User: The target is L-rhamnose mutarotase from the Terrabacteria group, possibly a single domain of it.

Target sequence: MQRVAFRLRVKPERLDEYIALHAAVWPELLSDLTAAGYRNYSIFADGPDLFGYLECDDWDAAGAAMSSSDANRRWQVWMSEFLETPVDPAAGQPLNLLRQVFFLE

Starting 63-residue minibinder: DEEREEEIEEIAEILKEILKEAKESGDTTTIEIVKVIFRYLKEGNYEMAVAVFESLLEFLRRQ

Computed backbone of the complex, before any changes:
Amino acid sequence: MQRVAFRLRVKPERLDEYIALHAAVWPELLSDLTAAGYRNYSIFADGPDLFGYLECDDWDAAGAAMSSSDANRRWQVWMSEFLETPVDPAAGQPLNLLRQVFFLE
Amino acid sequence: DEEREEEIEEIAEILKEILKEAKESGDTTTIEIVKVIFRYLKEGNYEMAVAVFESLLEFLRRQ
């Protein structure tokens, strides 16, 4: 099991829209994320600075699975209008990954 | 075209009702999604307006 944390940044003037749209993520995309093996996937916002956390068994395999999702491709193209930070264009995976420095079971 | 215009008009009418109900209940998430759709309609980006509208309907169905 891998615990993956990442950072994103949203254009400040688009933040409220971005947050609202994430309450209504497309059902097909939710299904594809689940099938790719993502679990406990959360995104937190501190103003325009976003922090994501998810769990999976294999980050690279999940990215490969997501690279075949048409829903993911369409969603990532759309979300690129809001983001200031780069995302892997094929997998839709954030590039700014964080190092885990503490864990309590 | 005629089918596109009728679809856009129907979407706009439904959005007005959704917005009215969202304002009455204080549902700020729905209000913001509706604003996104109206902006796409105003910009003439009907493909995106329809796509976001379908996302809104699914969101509301799950509530």
């Amino acid at each position: 099991m891998q615990r993956v944390a990442f950072r994103l940044r949203v254009k400040p003037e688009r933040l409220d829209e971005y947050i609202a749209l994430h309450a209504a993520v497309w059902p097909e995309l939710l299904s594809d994320l689940t099938a790719a093996g993502y679990r406990n996937y959360s995104i937190f916002a501190d103003g325009p600075d976003l922090f994501g956390y998810l769990e999976c068994d294999d980050w690279d395999a999940a990215g490969a699975a997501m690279s075949s999702s048409d829903a993911n491709r369409r969603w990532q193209v759309w979300m690129s209008e809001f983001l200031e930070t780069p995302v892997d264009p094929a997998a839709g995976q954030p590039l700014n990954l964080l190092r885990q420095v503490f864990f309590l079971e | 075209d005629e089918e596109r215009e009728e679809e856009i008009e129907e979407i706009a009418e439904i959005l007005k009702e959704i917005l009215k109900e969202a304002k009455e209940s204080g549902d700020t998430t729905t209000i913001e999604i509706v604003k996104v759709i109206f902006r796409y309609l105003k910009e003439g980006n009907y493909e995106m307006a329809v796509a976001v509208f379908e996302s809104l309907l699914e969101f509301l169905r799950r509530q």

Where does the binder sit?

Expert: Its helices 2 and 3 face a mostly helical site. There the target offers small alanines (A20, A23, A24), tryptophans (W26, W78) and charged residues, including E17, R74 and E81. All structures and binding outcomes here are computed, not measured.

User: Is the interaction likely to be reinforced by the first step, S55R with F59N?

Expert: No, it is predicted to be undermined, so the starting design stays. Binder S55 hydrogen-bonds to target W26, and F59 rests against target A23 and A24. The variant has no reliable placement. Crowding at 55 or lost nonpolar surface at 59 could be responsible.

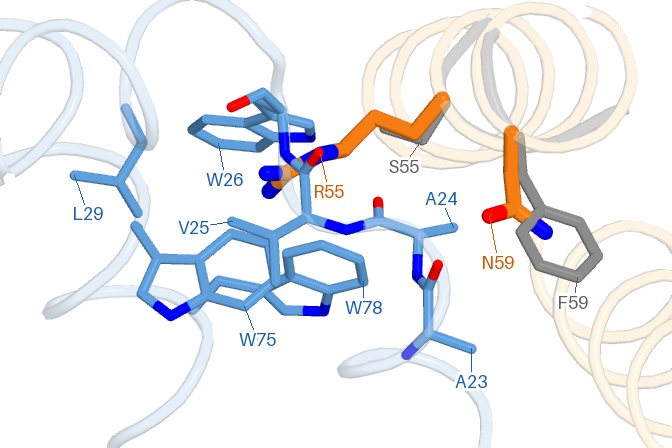
S55R and F59N are overlaid on the earlier pose near target A23, A24 and W26, with old side chains gray, new ones orange and target residues blue. In every panel, a dashed line is a polar contact in that particular model; the description keeps to bonds found in a majority of the models.

User: Characterise the binding outcome of I33V.

Expert: Predicted binding is impaired, and the swap is dropped. Binder I33, on helix 2, contacts target A20. Valine is one carbon smaller and may leave a gap in this design, though its position is uncertain.

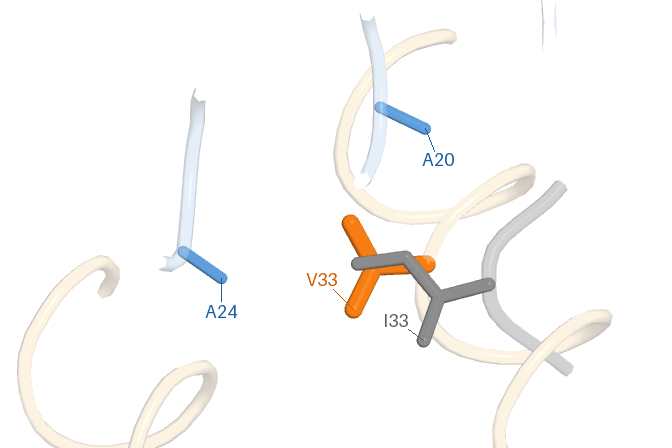
I33V is shown with target A20 and A24.

User: Would an F59Y variant lose grip on the target?

Expert: No, its predicted grip stays about the same, so F59 remains. Either ring covers target A23 and A24, and the added hydroxyl appears to contribute little.

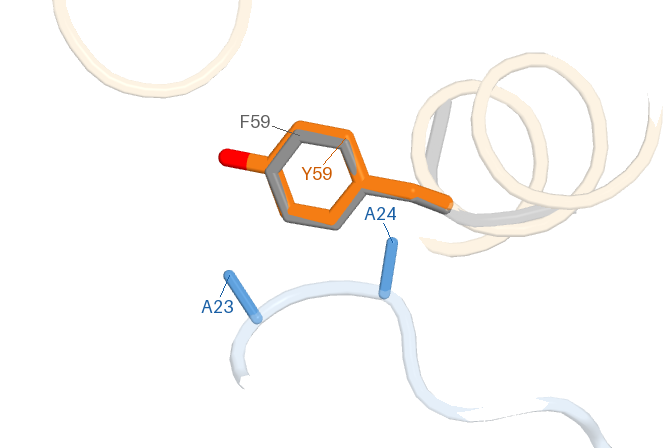
F59Y is shown with target A23 and A24.

User: Is binding diminished by M48V?

Expert: Yes, it is predicted to be diminished. Binder M48, on helix 3, lies against target W78, which a short, branched valine may not reach. The variant cannot be placed confidently and is set aside.

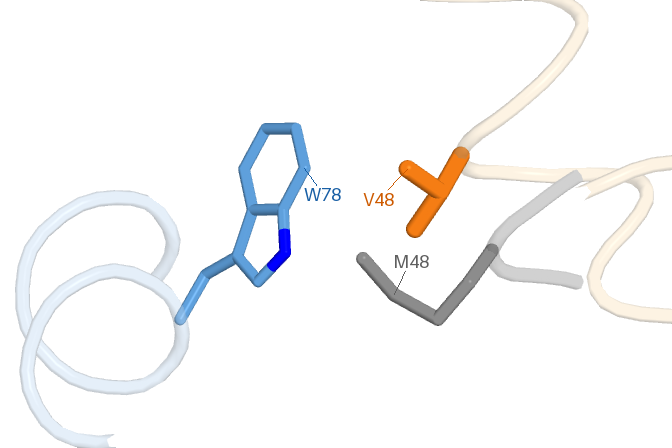
M48V is shown with target W78.

User: Where does I33E with S55T and F59I stand against the best design so far?

Expert: Behind it in predicted binding. The original residues meet target A20, W26 and the A23/A24 pair respectively, but the new contacts are uncertain. A charge against alanine could be costly, though no single swap can be blamed.

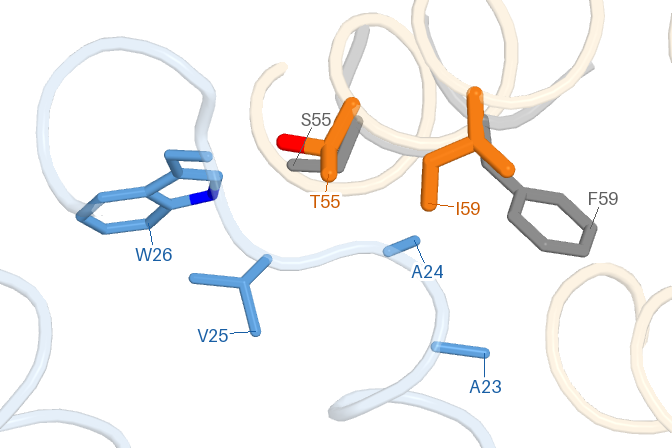
S55T and F59I are overlaid on the earlier pose near target A23, A24, V25 and W26.

User: Are T29F, V52L and S55G together likely to reinforce the interaction?

Expert: No, they are expected to undermine it, so the starting design still stands. Binder T29 contacts target A20, V52 meets target W78, and S55 bonds to target W26. No dependable arrangement emerges for the variant; the larger residues at 29 and 52 may not fit.

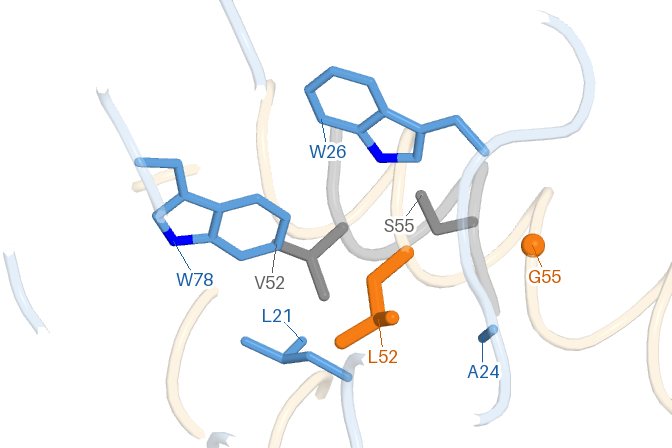
V52L and S55G are shown with target L21, A24, W26 and W78.

User: Characterise the outcome of M48R, E54A and S55G.

Expert: Predicted binding is greatly improved, and all three carry forward. Binder R48 keeps methionine's contact with target W78 and adds a salt bridge to target E81, a pairing suited to arginine's long stem and charged tip. A54 grazes target P27, whereas E54 has no steady partner. G55 gives up the hydrogen bond and lightly brushes the target's A24 to P27 stretch.

Elsewhere, binder I33 gains target A23 and A24, and Y40 bonds to target E17, while T29 loses target A20 and F59 loses target A24. Smaller side chains may let helix 3 settle differently, but the credit belongs to the combination.

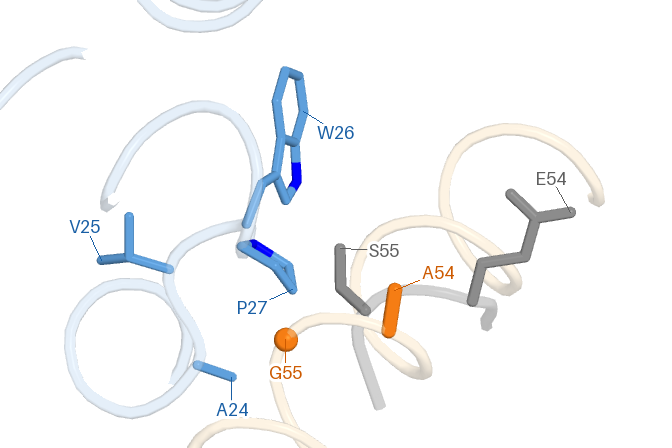
S55G and E54A are shown with target A24, V25, W26 and P27.

User: Would adding A51D loosen the grip?

Expert: No, the modelled grip tightens, and D51 is kept. Like alanine, it sits against target W26, but its carboxylate also forms a salt bridge with target R74, the probable source of the gain.

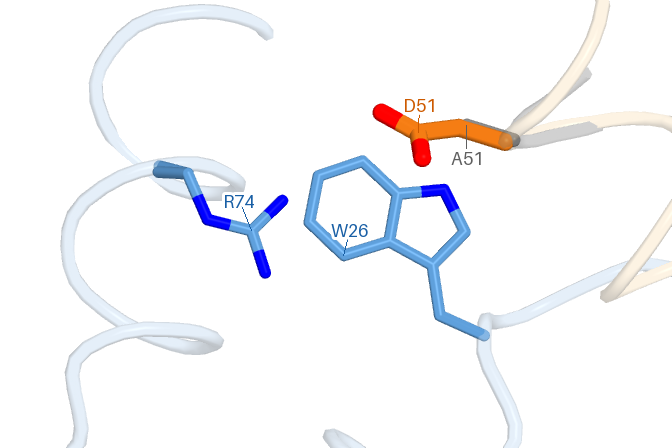
A51D is shown with target W26 and R74.

User: Is binding diminished by T29F with R48W?

Expert: Yes, predicted binding falls sharply, and neither is kept. Binder T29 only skims target A23, while R48 engages target W78 and E81. The variant's placement is unreliable. Tryptophan cannot form that salt bridge, though bulk at 29 may also hurt.

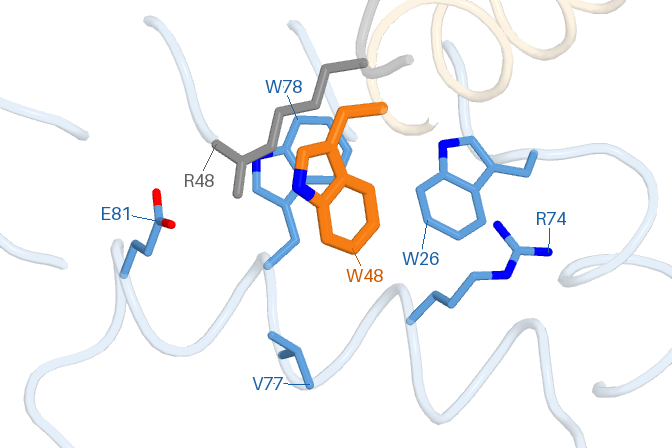
R48W is shown with target W26, R74, V77, W78 and E81.

User: Where does V36H stand against the best design so far?

Expert: Far behind it in the predictions. Binder V36 lightly touches target E17, A20 and L21, whereas histidine presses against E17 alone. A larger, polar ring probably suits this partly nonpolar spot poorly.

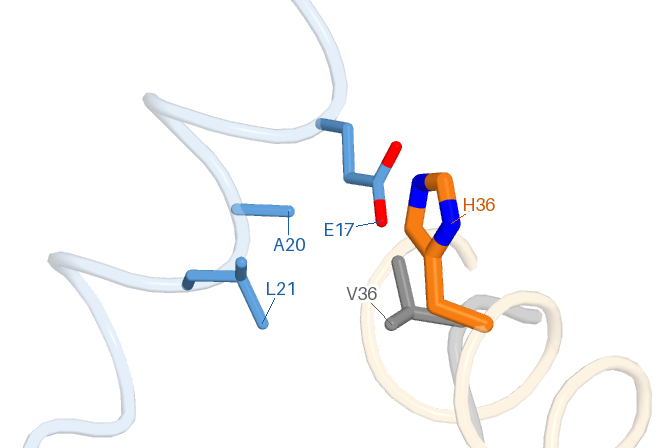
V36H is shown with target E17, A20 and L21.

User: Is E32I likely to reinforce the interaction?

Expert: Yes, reinforcement is predicted, and I32 carries forward. Binder E32 only grazes target A20, while isoleucine packs against both E17 and A20. Replacing a negative charge with nonpolar surface beside an acidic target residue plausibly helps. Binder T29, V36 and E47 also gain packing, while I33 loses target A23 and A24, and Y40 loses its bond to target E17.

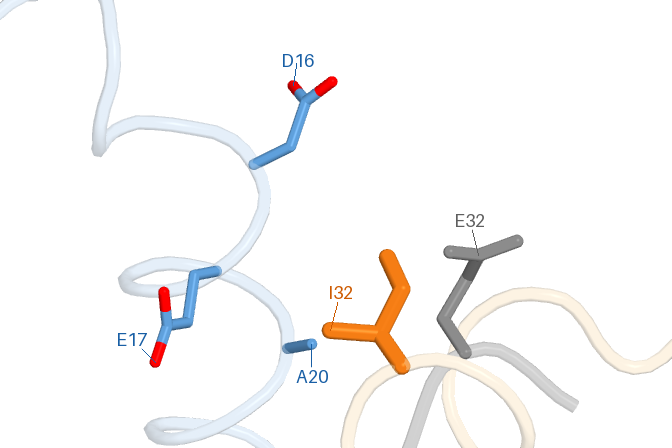
E32I is shown with target D16, E17 and A20.

User: Characterise the outcome of D51L.

Expert: Predicted binding is severely impaired, so D51 stays. Leucine still contacts target W26 and adds a backbone hydrogen bond to it, but the salt bridge to target R74 disappears. Charge seems to matter more here than nonpolar bulk.

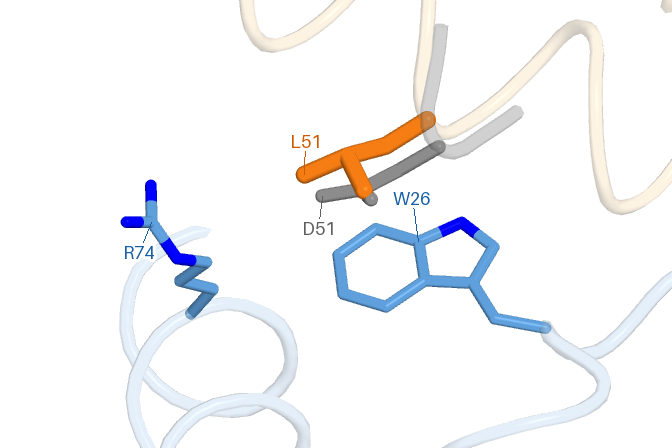
D51L is shown with target W26 and R74.

User: Would a variant with R39V, Y40R and D51T lose grip?

Expert: Yes, its computed grip loosens greatly, and it is discarded. V39 loses the salt bridge to target E17. R40 merely brushes target W78, where tyrosine both packs and hydrogen-bonds. T51 keeps target W26 but loses R74. Binder R48's bridge to target E81 also goes, so several losses may share the blame.

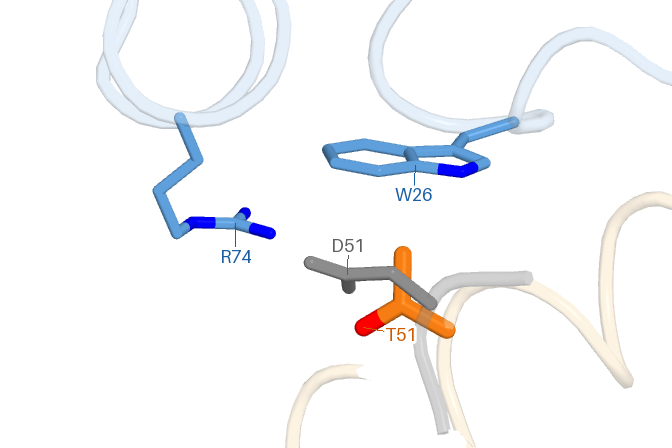
D51T is shown with target W26 and R74.

User: Is binding diminished by R39I, R48H and F59L?

Expert: Yes, it is predicted to be much diminished, so none is kept. I39 loses target E17, H48 keeps target W78 without bridging to E81, and L59 still covers target A23 and A24. Binder E47 gains a salt bridge to target R74, apparently without compensating. The shorter, mostly neutral histidine is a plausible but unproven cause.

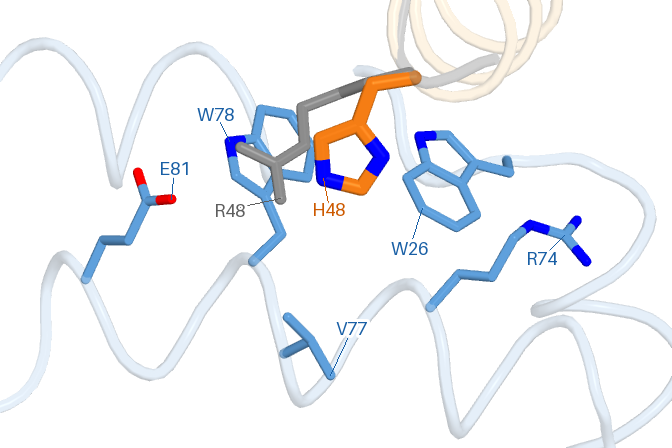
R48H is shown with target W26, R74, V77, W78 and E81.

User: Where does R39T alone stand?

Expert: About level with the best design so far in predicted binding, so R39 remains. Threonine loses the salt bridge to target E17 but also avoids the like charge of target R14. These effects may cancel, which suggests that the previous two steps suffer mainly from their other swaps.

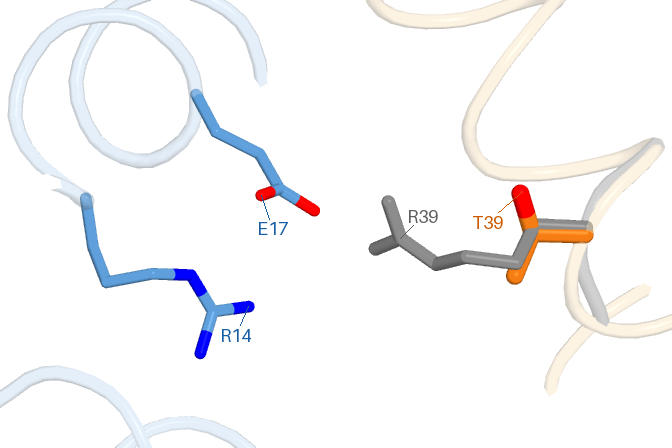
R39T is shown with target R14 and E17.

User: Is I33V with V52T likely to reinforce the interaction?

Expert: Yes, it is expected to, and both carry forward. T52 preserves valine's shape and contact with target W78 while adding a hydrogen bond to target W26. V33 keeps target A20 and adds A24. Binder V36 gains target W78, E58 loses target P27, and E47 bridges to target R74, though it nears target D70's like charge. Since I33V alone fares worse earlier, either T52 or the changed surroundings may make the difference.

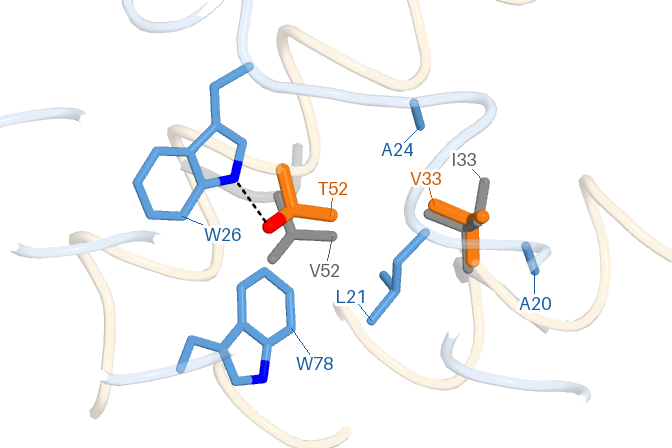
V52T and I33V are shown with target A20, L21, A24, W26 and W78.

User: Characterise the outcome of F59Y in this design.

Expert: Predicted binding is essentially unchanged, and F59 stays. Tyrosine reaches target A24 as well as A23, which phenylalanine already covers, with no evident benefit.

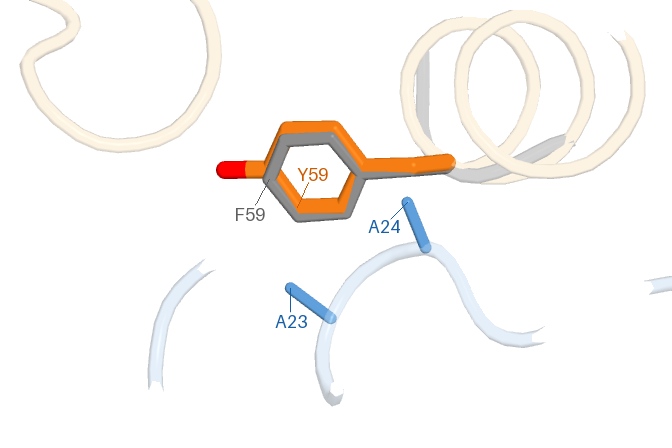
F59Y is shown with target A23 and A24.

User: Would A54L with L56F lose grip?

Expert: Yes, its modelled grip loosens, and both are dropped. L54 meets target P27 as alanine does, and F56 packs against target A24, which leucine only skims. Binder E47 and D51 even lose their like-charge neighbours, so the contacts do not explain the decline.

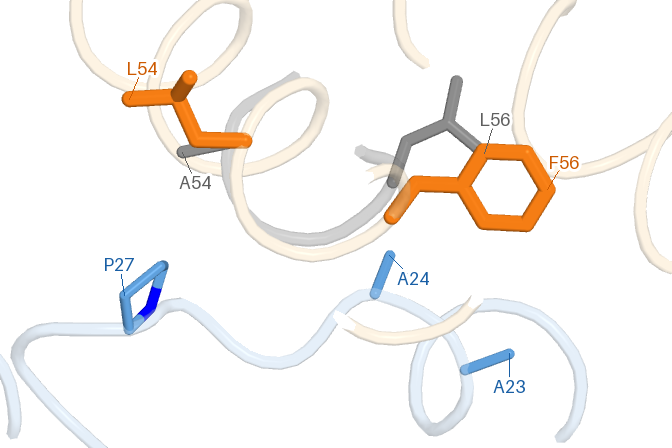
L56F and A54L are shown with target A23, A24 and P27.

User: Which design is best overall?

Expert: The one carrying E32I, I33V, M48R, A51D, V52T, E54A and S55G. It is predicted to bind far better than the start, with a confidently modelled interface.

Final sequence: DEEREEEIEEIAEILKEILKEAKESGDTTTIIVVKVIFRYLKEGNYERAVDTFAGLLEFLRRQ

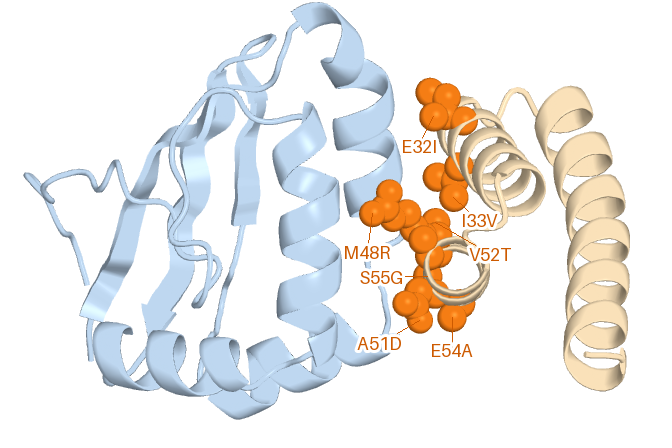
The final complex shows the target in pale blue and the binder in pale orange, with side chains that differ from the start as orange spheres.

User: What does this target want from a binder?

Expert: On helix 3, the predictions favor residues that lie against a target tryptophan while making a polar contact. Arginine at 48 meets target W78 and E81, aspartate at 51 meets target W26 and R74, and threonine at 52 links both tryptophans. Small residues at 54 and 55 are favored in combination with R48, and either phenylalanine or tyrosine serves at 59.

On helix 2, they favor isoleucine at 32 and valines at 33 and 36 along the target's E17 to A24 stretch, with Y40 retained against target W78. Position 39 tolerates threonine.

They argue against removing the charge at 51 or placing histidine at 36. Less certainly, because those swaps come in groups, they disfavor replacing R48 or Y40 and adding bulk at 29 or at 54 to 56.